The target was ferredoxin, a small iron-sulfur protein that carries electrons. Its binding site centered on a loop rich in cysteine and glycine, bordered by short helices, strand residues and a proline-bearing loop.

Target sequence: MRIVLHERWKCIGCGACAAVAPDFWEMSDDGYADLKDCEREEVEEGVKETRKLKKEEEDENQNAADSCPAECIHVKDED

Starting antibody Fv: VH: QVQLVQSGAEVKKPGASVKVSCKAFGYNFTRGPMHWVRQAPGQGLEWVGWISLLKGDTNYAQKFQGRVTMTRDTSISTAYMELSRLRSDDTAVYYCARQLPGVNGAAIWGQGTMVTVSS VL: DIQMTQSPSSVSASVGDRVTIACRASESVLVLLNWYQQRPGKAPQLLIYAADKLHSGVPSRFSGSGSGTDFTLTINSLQPEDFATYYCQQTWKTPQTFGGGTKLEIK

The predicted pose of the binder on its target:
């Protein structure tokens, strides 16, 4: 099972992820990206967002990860 | 009102360095990266690189790698671009430009700084 | 590096005409394509971002379309103030390259 992980504290607010993957990403009023329908956790660095991905959802989220200039989005295997 | 104000024109000899400043007014300085773009006389736009104003991380176009250094001083809301070992084909107007949050494009531009390199 | 090719390099048109400018990327840039207008002696100004999103304050006669490698800027009902050079820019991968520009001359 693959997941997408967002290290929100690294986000710079460029909006690329929301542009390429609008079904999964949106821009918050605070100027940073939010992962839709995710589990949120406060960690030492800030907010971490995770969401399980169906097989057909992986490519769109990998495009979001690849588009992120701050490298704050990761598509990986569930631990 | 968001505004970027750049330092004045510079005339340099080949081999010298130039440091252009870009001071931001009217919004949270660290929100989004600062881009640098240049335009040689009569030519198109060329992306030089960007700097994360929050963390100071940089990304430079390969042709400038090793010659360009981008920095910022958050205490005075100012970004800098320094280009070294200048050549005549570095003659251009150098712009700083900002993305606004959620706008995937450079919405705010400085007025440009003409850098002339001649022997 | 991703090459951006604009066509035409220049175009002359009359007030009221519909003008179309093309931008082609050497590889897919998804929808991460911006359009800028640059009037003589001025800094560029953002018109369209993310292929088809109109930036705040830009007249609705401007529109963008396309995805992948082929993109179009359209100006409906050309006005005298639209005399400028237009640039596309991809922001998918660094360096965030620009097209060579299209100079629009008003007859």

All structures and binding effects described here were computed, and none was measured. Antibody residues carry H: or L: for the heavy or light chain and are numbered sequentially along each; target residues have no prefix. Each design was compared with the parent sequence, meaning the best so far.

The first design changed H:serine 52 to isoleucine and H:lysine 55 to tyrosine. The serine had only grazed Ile12, and the lysine Trp9 and Lys10. The pair was computed to be highly favorable and was carried forward. H:Ile52 packed against Ile12 and Pro69, while H:Tyr55 met Ile12 and hydrogen-bonded to the Lys10 backbone. Together they probably buried this hydrophobic patch better than their polar predecessors.

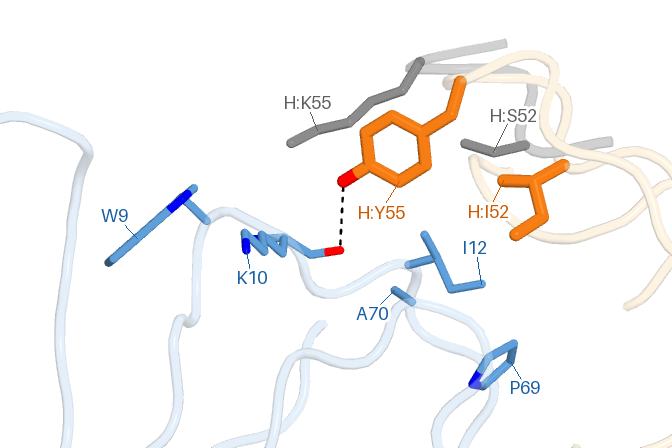
H:serine 52 to isoleucine and H:lysine 55 to tyrosine, with old side chains gray, new ones orange, and target residues including Lys10, Ile12 and Pro69 blue. Each close-up shows one of several predicted models, with close polar atoms joined by dashes; a bond that most other predictions lack is treated as absent in the text.

Next came H:arginine 31 to methionine with H:valine 103 to serine. The arginine had leaned on Tyr32 and hydrogen-bonded to it; the valine had just brushed Cys14. The edits were predicted to be harmless but no better, so the parent sequence stayed. H:Met31 lay against Gly31 and Tyr32, perhaps offsetting the lost bond, while H:Ser103 remained peripheral.

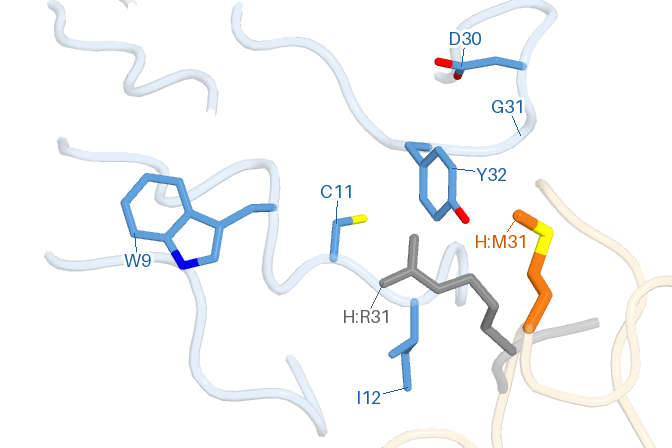
H:arginine 31 to methionine, near Gly31 and Tyr32.

Another design took H:arginine 31 to glutamine, again beside Tyr32, and L:glutamine 96 to tyrosine, where there had been no lasting contact. This was computed to be neutral and was not kept. H:Gln31 still met Tyr32 and bonded to the Asp30 and Gly31 backbones, while L:Tyr96 scarcely reached Pro69. The new bonds may have balanced packing lost by H:Trp50 and H:Tyr55.

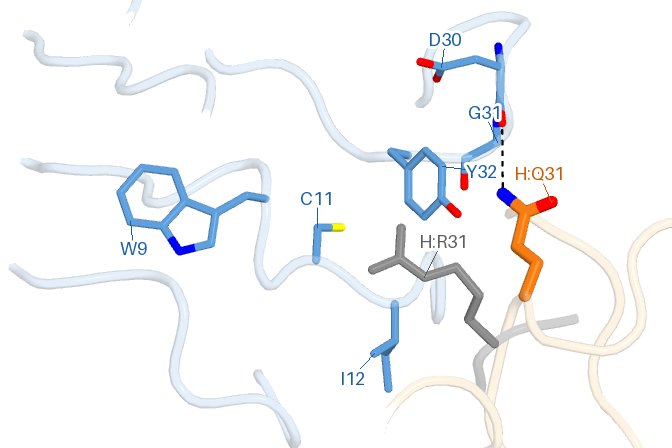
H:arginine 31 to glutamine, near Asp30, Gly31 and Tyr32.

A single edit followed, H:asparagine 104 to threonine. The asparagine had bonded to the Cys14 backbone and rested on Ala16. The change was predicted to be helpful and entered the parent sequence. H:Thr104 covered both Gly15 and Ala16, although this position and H:Gln99 lost their bonds to Cys14. A compact, branched side chain apparently suited these small residues.

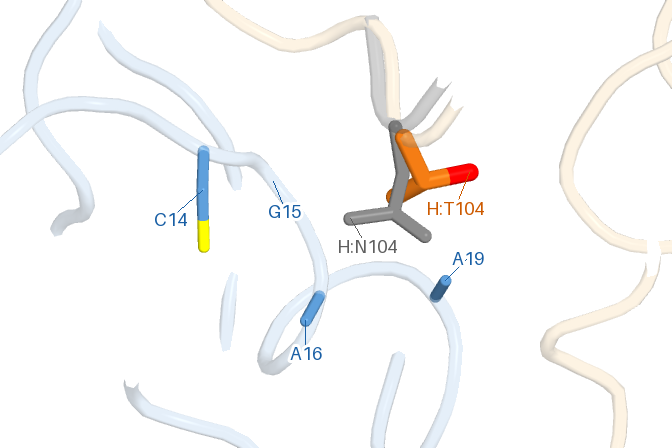
H:asparagine 104 to threonine, beside Cys14, Gly15 and Ala16.

Then H:isoleucine 52 to leucine was paired with L:tryptophan 92 to arginine. The isoleucine had bridged Ile12 and Pro69, and the tryptophan had spanned Asn63, Asp66 and Ser67. Computed to be unfavorable, the pair was dropped. H:Leu52 retained only Pro69, and L:Arg92 traded broad packing for a hydrogen bond to Asn63. Either loss could have been responsible.

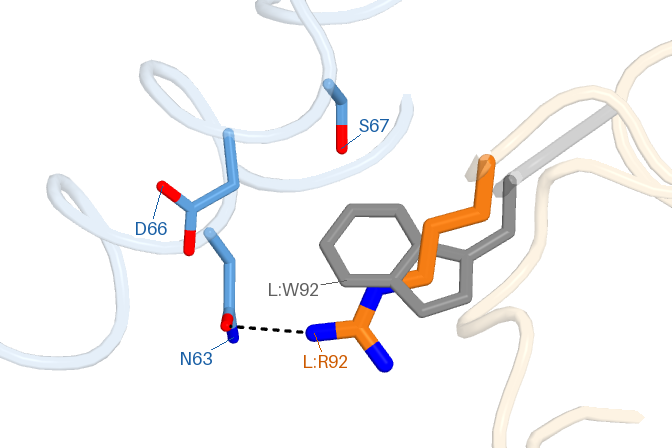
L:tryptophan 92 to arginine, facing Asn63, Asp66 and Ser67.

What about H:glycine 32 to tryptophan, where the glycine had hardly touched Ile12? This was predicted to be very harmful and was discarded. The ring reached Gly13 and H:Val103 gained a backbone bond to Cys14, but H:Ile52 lost Ile12, H:Thr104 lost Gly15 and L:Val31 lost Val20. Such scattered losses suggested that the bulk shifted the whole interface.

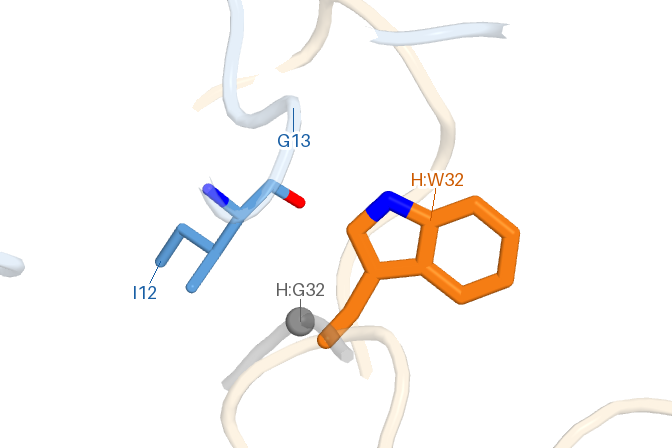
H:glycine 32 to tryptophan, beside Ile12 and Gly13.

In the light chain, L:leucine 30 to threonine accompanied L:valine 31 to lysine. The leucine had contacted Val20 and Asn63, the valine Ala19 and Val20. The result was computed to be strongly unfavorable, and the parent sequence stood. Both replacements merely skimmed the target, probably because polar or charged side chains were poor partners for nonpolar Ala19 and Val20.

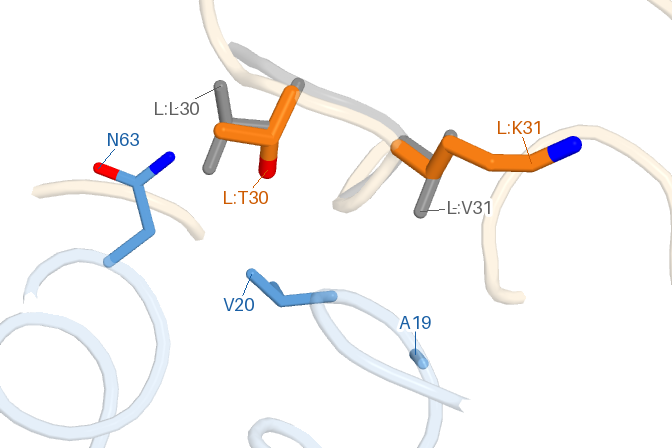
L:leucine 30 to threonine and L:valine 31 to lysine, near Ala19, Val20 and Asn63.

Two earlier edits were then combined, H:arginine 31 to methionine and L:tryptophan 92 to arginine. In this parent sequence, H:Arg31 touched Ile12 and Tyr32 and bonded to Tyr32 and the Trp9 backbone; L:Trp92 still covered Asn63, Asp66 and Ser67. The combination was predicted to be harmless, without a gain to keep. H:Met31 again met Gly31 and Tyr32, and L:Arg92 bonded to Asn63. Tolerance of that arginine pointed to H:Leu52 as the likelier cause of the earlier setback.

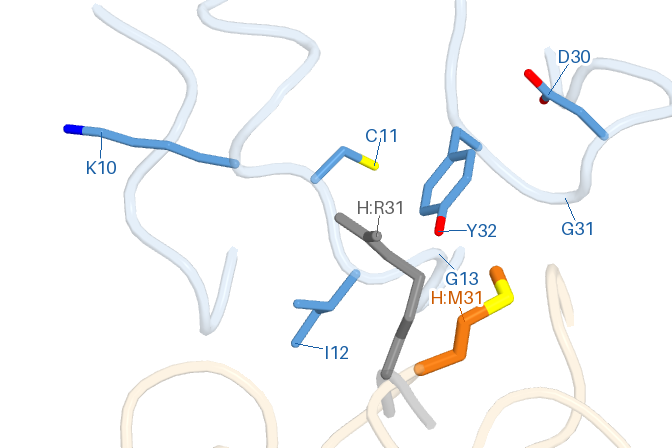
H:arginine 31 to methionine, with Ile12, Gly31 and Tyr32.

The next design changed H:arginine 31 to phenylalanine and H:isoleucine 52 to methionine. Both originals had touched Ile12, along with Tyr32 and Pro69 respectively. It was computed to be unfavorable and set aside. H:Phe31 contacted Ile12, Gly13 and Tyr32 without hydrogen bonds, and H:Met52 kept both partners. However, H:Pro33 lost Ile12 and H:Tyr55 its bond to Lys10, possibly through crowding.

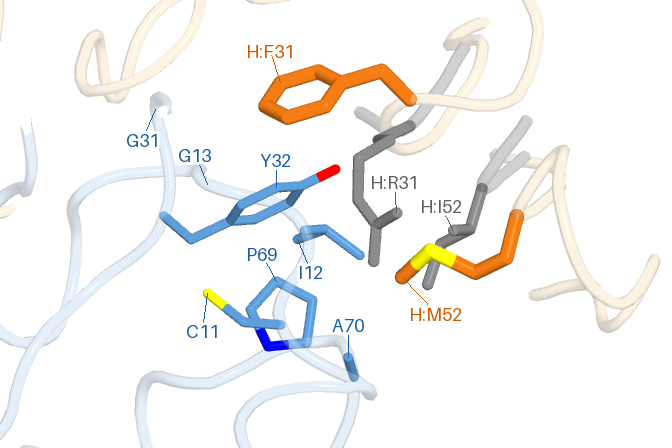
H:arginine 31 to phenylalanine and H:isoleucine 52 to methionine, around Ile12, Tyr32 and Pro69.

After that came H:glycine 32 to methionine and H:glycine 102 to leucine. The former glycine had grazed Ile12, and the latter had bonded backbone to backbone with Gly13. These edits were predicted to be severely harmful, and neither was retained. H:Met32 reached Ile12 and Gly13, while H:Leu102 added packing with Met27 and a backbone bond to Cys14. Yet the same contacts vanished elsewhere as with H:Trp32, again hinting at excess bulk at that position.

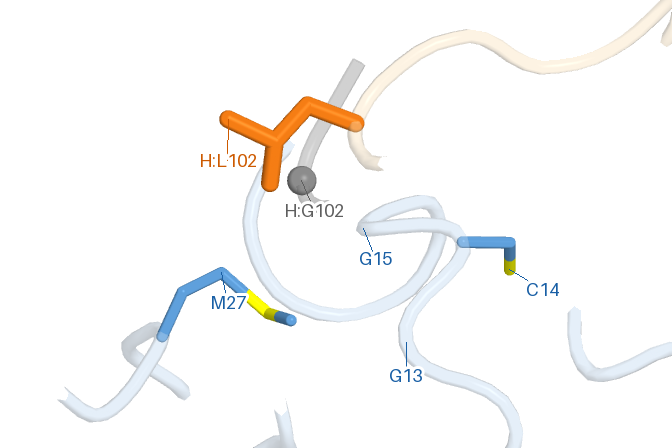
H:glycine 102 to leucine, near Gly13, Cys14 and Met27.

H:valine 103 to isoleucine altered a residue in faint contact with Cys14. Its effect was computed to be neutral, and valine stayed. Isoleucine made equally little contact, so the extra carbon presumably had nothing to bury.

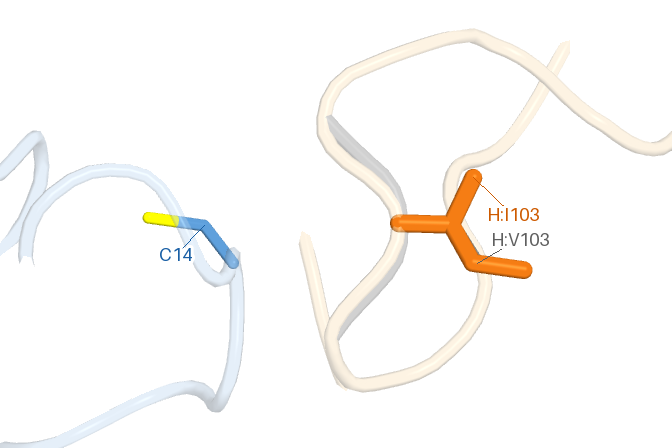
H:valine 103 to isoleucine, beside Cys14.

Another pairing was H:proline 33 to methionine with H:leucine 54 to isoleucine. The proline had rested on Ile12, while the leucine had no consistent partner. The design was computed to be favorable and became the parent sequence. H:Met33 spanned Ile12 and Pro69, and H:Ile54 brushed Ile12. Nearby, H:Arg31 gained a bond to the Gly31 backbone and H:Pro101 met Gly13. Fuller hydrophobic coverage was a plausible reason, though neither edit was tested alone.

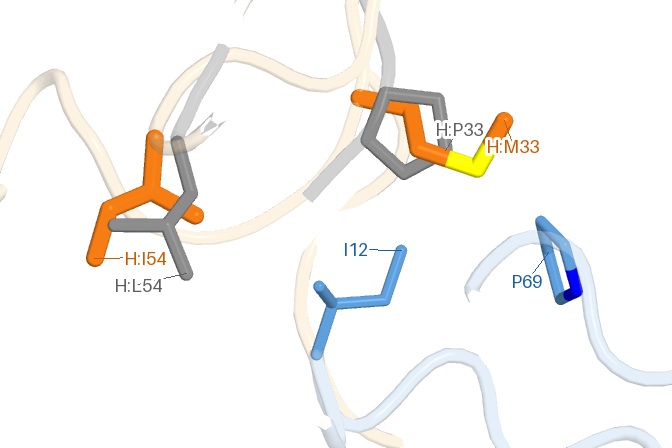
H:proline 33 to methionine and H:leucine 54 to isoleucine, by Ile12 and Pro69.

Back in the light chain, L:leucine 32 to valine joined L:tryptophan 92 to serine. The leucine had sat against Ala16 and Val20, the tryptophan against Asn63, Asp66 and Ser67. This was predicted to be very harmful and went no further. Both smaller residues made only glancing contact, which probably left the two target helices poorly covered.

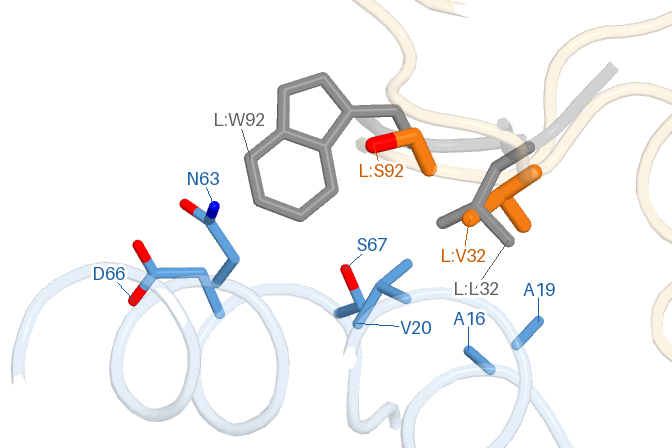
L:leucine 32 to valine and L:tryptophan 92 to serine, facing Ala16, Val20, Asp66 and Ser67.

H:tryptophan 50 to arginine was tried alongside L:alanine 50 to leucine. The tryptophan had pressed against Pro69, and the alanine had just reached Ala19. The pair was computed to be unfavorable, leaving the parent sequence unchanged. L:Leu50 packed against Ala19, but H:Arg50 hardly met Pro69, and H:Arg31 lost contacts with Gly31 and Tyr32. Aromatic faces pack well against proline, so that loss may have outweighed the gain.

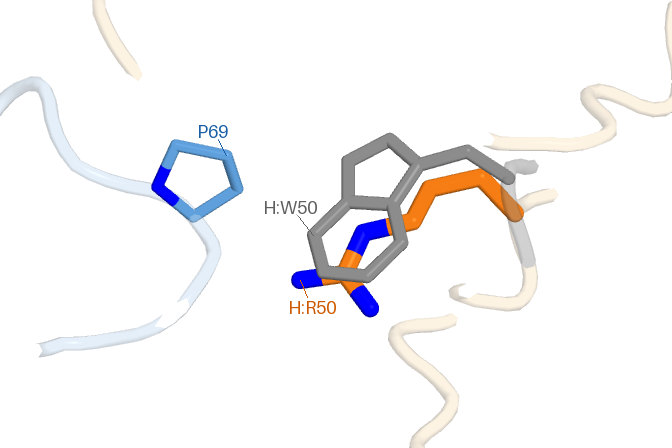
H:tryptophan 50 to arginine, beside Pro69.

A related design changed H:tryptophan 50 to leucine, at the same Pro69 contact, and H:tyrosine 55 to aspartate. The tyrosine had lain against Lys10 and Ile12 while bonding to the Lys10 backbone. Predicted to be harmful, both edits were rejected. Neither replacement held a stable contact, and H:Ile52 lost both partners, suggesting that one or both rings had supported it.

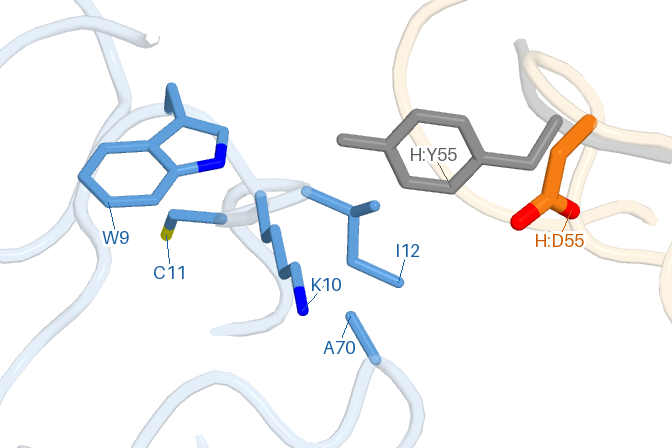
H:tyrosine 55 to aspartate, near Lys10 and Ile12.

H:glycine 32 to proline revisited the slight contact with Ile12. It was predicted to be harmless, but offered no advantage and was not adopted. Proline fitted against Ile12, Gly13 and Cys14, while H:Arg31, H:Met33 and H:Pro101 gave up contacts. The compact ring seemed to fit where larger residues had not, with gains and losses canceling.

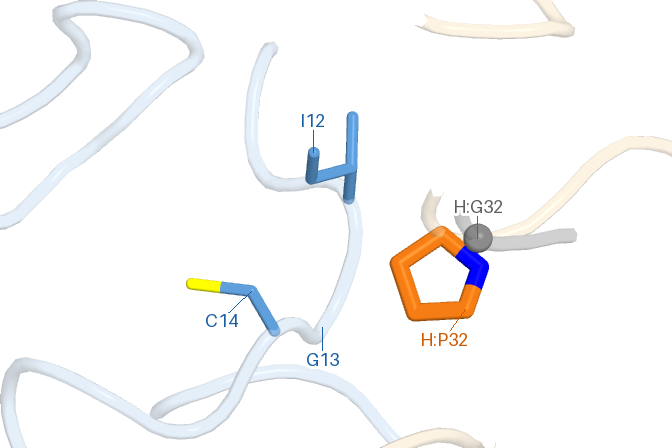
H:glycine 32 to proline, alongside Ile12, Gly13 and Cys14.

Then came H:methionine 33 to valine and L:valine 31 to threonine. The methionine had bridged Ile12 and Pro69, and the light-chain valine Ala19 and Val20. This design was computed to be unfavorable and was not kept. H:Val33 scarcely reached either partner, and L:Thr31 exchanged packing for a bond to the Ala19 backbone. That bond apparently could not repay the lost hydrophobic contact.

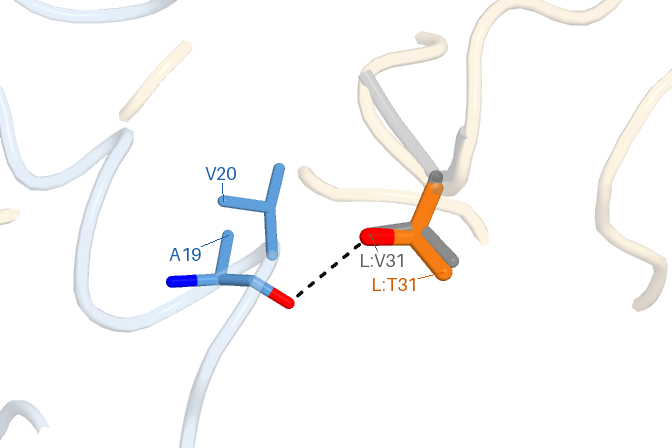
L:valine 31 to threonine, beside Ala19 and Val20.

The best design overall therefore carried H:Met33, H:Ile52, H:Ile54, H:Tyr55 and H:Thr104, and was computed to be far more favorable than the start, with a confidently predicted interface.

Final sequence: VH: QVQLVQSGAEVKKPGASVKVSCKAFGYNFTRGMMHWVRQAPGQGLEWVGWIILIYGDTNYAQKFQGRVTMTRDTSISTAYMELSRLRSDDTAVYYCARQLPGVTGAAIWGQGTMVTVSS VL: DIQMTQSPSSVSASVGDRVTIACRASESVLVLLNWYQQRPGKAPQLLIYAADKLHSGVPSRFSGSGSGTDFTLTINSLQPEDFATYYCQQTWKTPQTFGGGTKLEIK

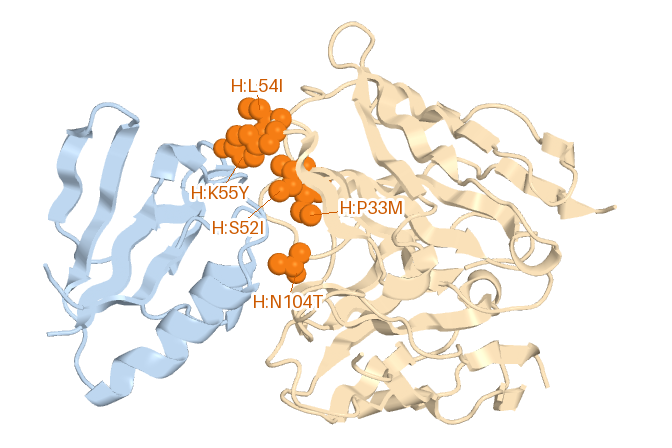
The whole final complex, with the target pale blue, the binder pale orange and side chains that differ from the start as orange spheres.

So what did this ferredoxin want? The predictions favored a hydrophobic cover over Ile12 and Pro69, built from long H:Met33, branched H:Ile52 and aromatic H:Trp50 and H:Tyr55, the last also bonding to the Lys10 backbone. Along Gly13 to Ala16 they favored compact residues, with H:Pro101 and H:Thr104 packing closely and H:Gly102 pairing backbones. On the helices, they preferred nonpolar L:Leu30, L:Val31 and L:Leu32 around Val20, and probably a large side chain such as L:Trp92 beside Asn63.

There was latitude at H:Arg31, where methionine and glutamine also reached Tyr32, and at peripheral H:Val103. The predictions argued against bulk in place of H:Gly32 and, judging from paired edits, against making the main hydrophobic contacts shorter or more polar.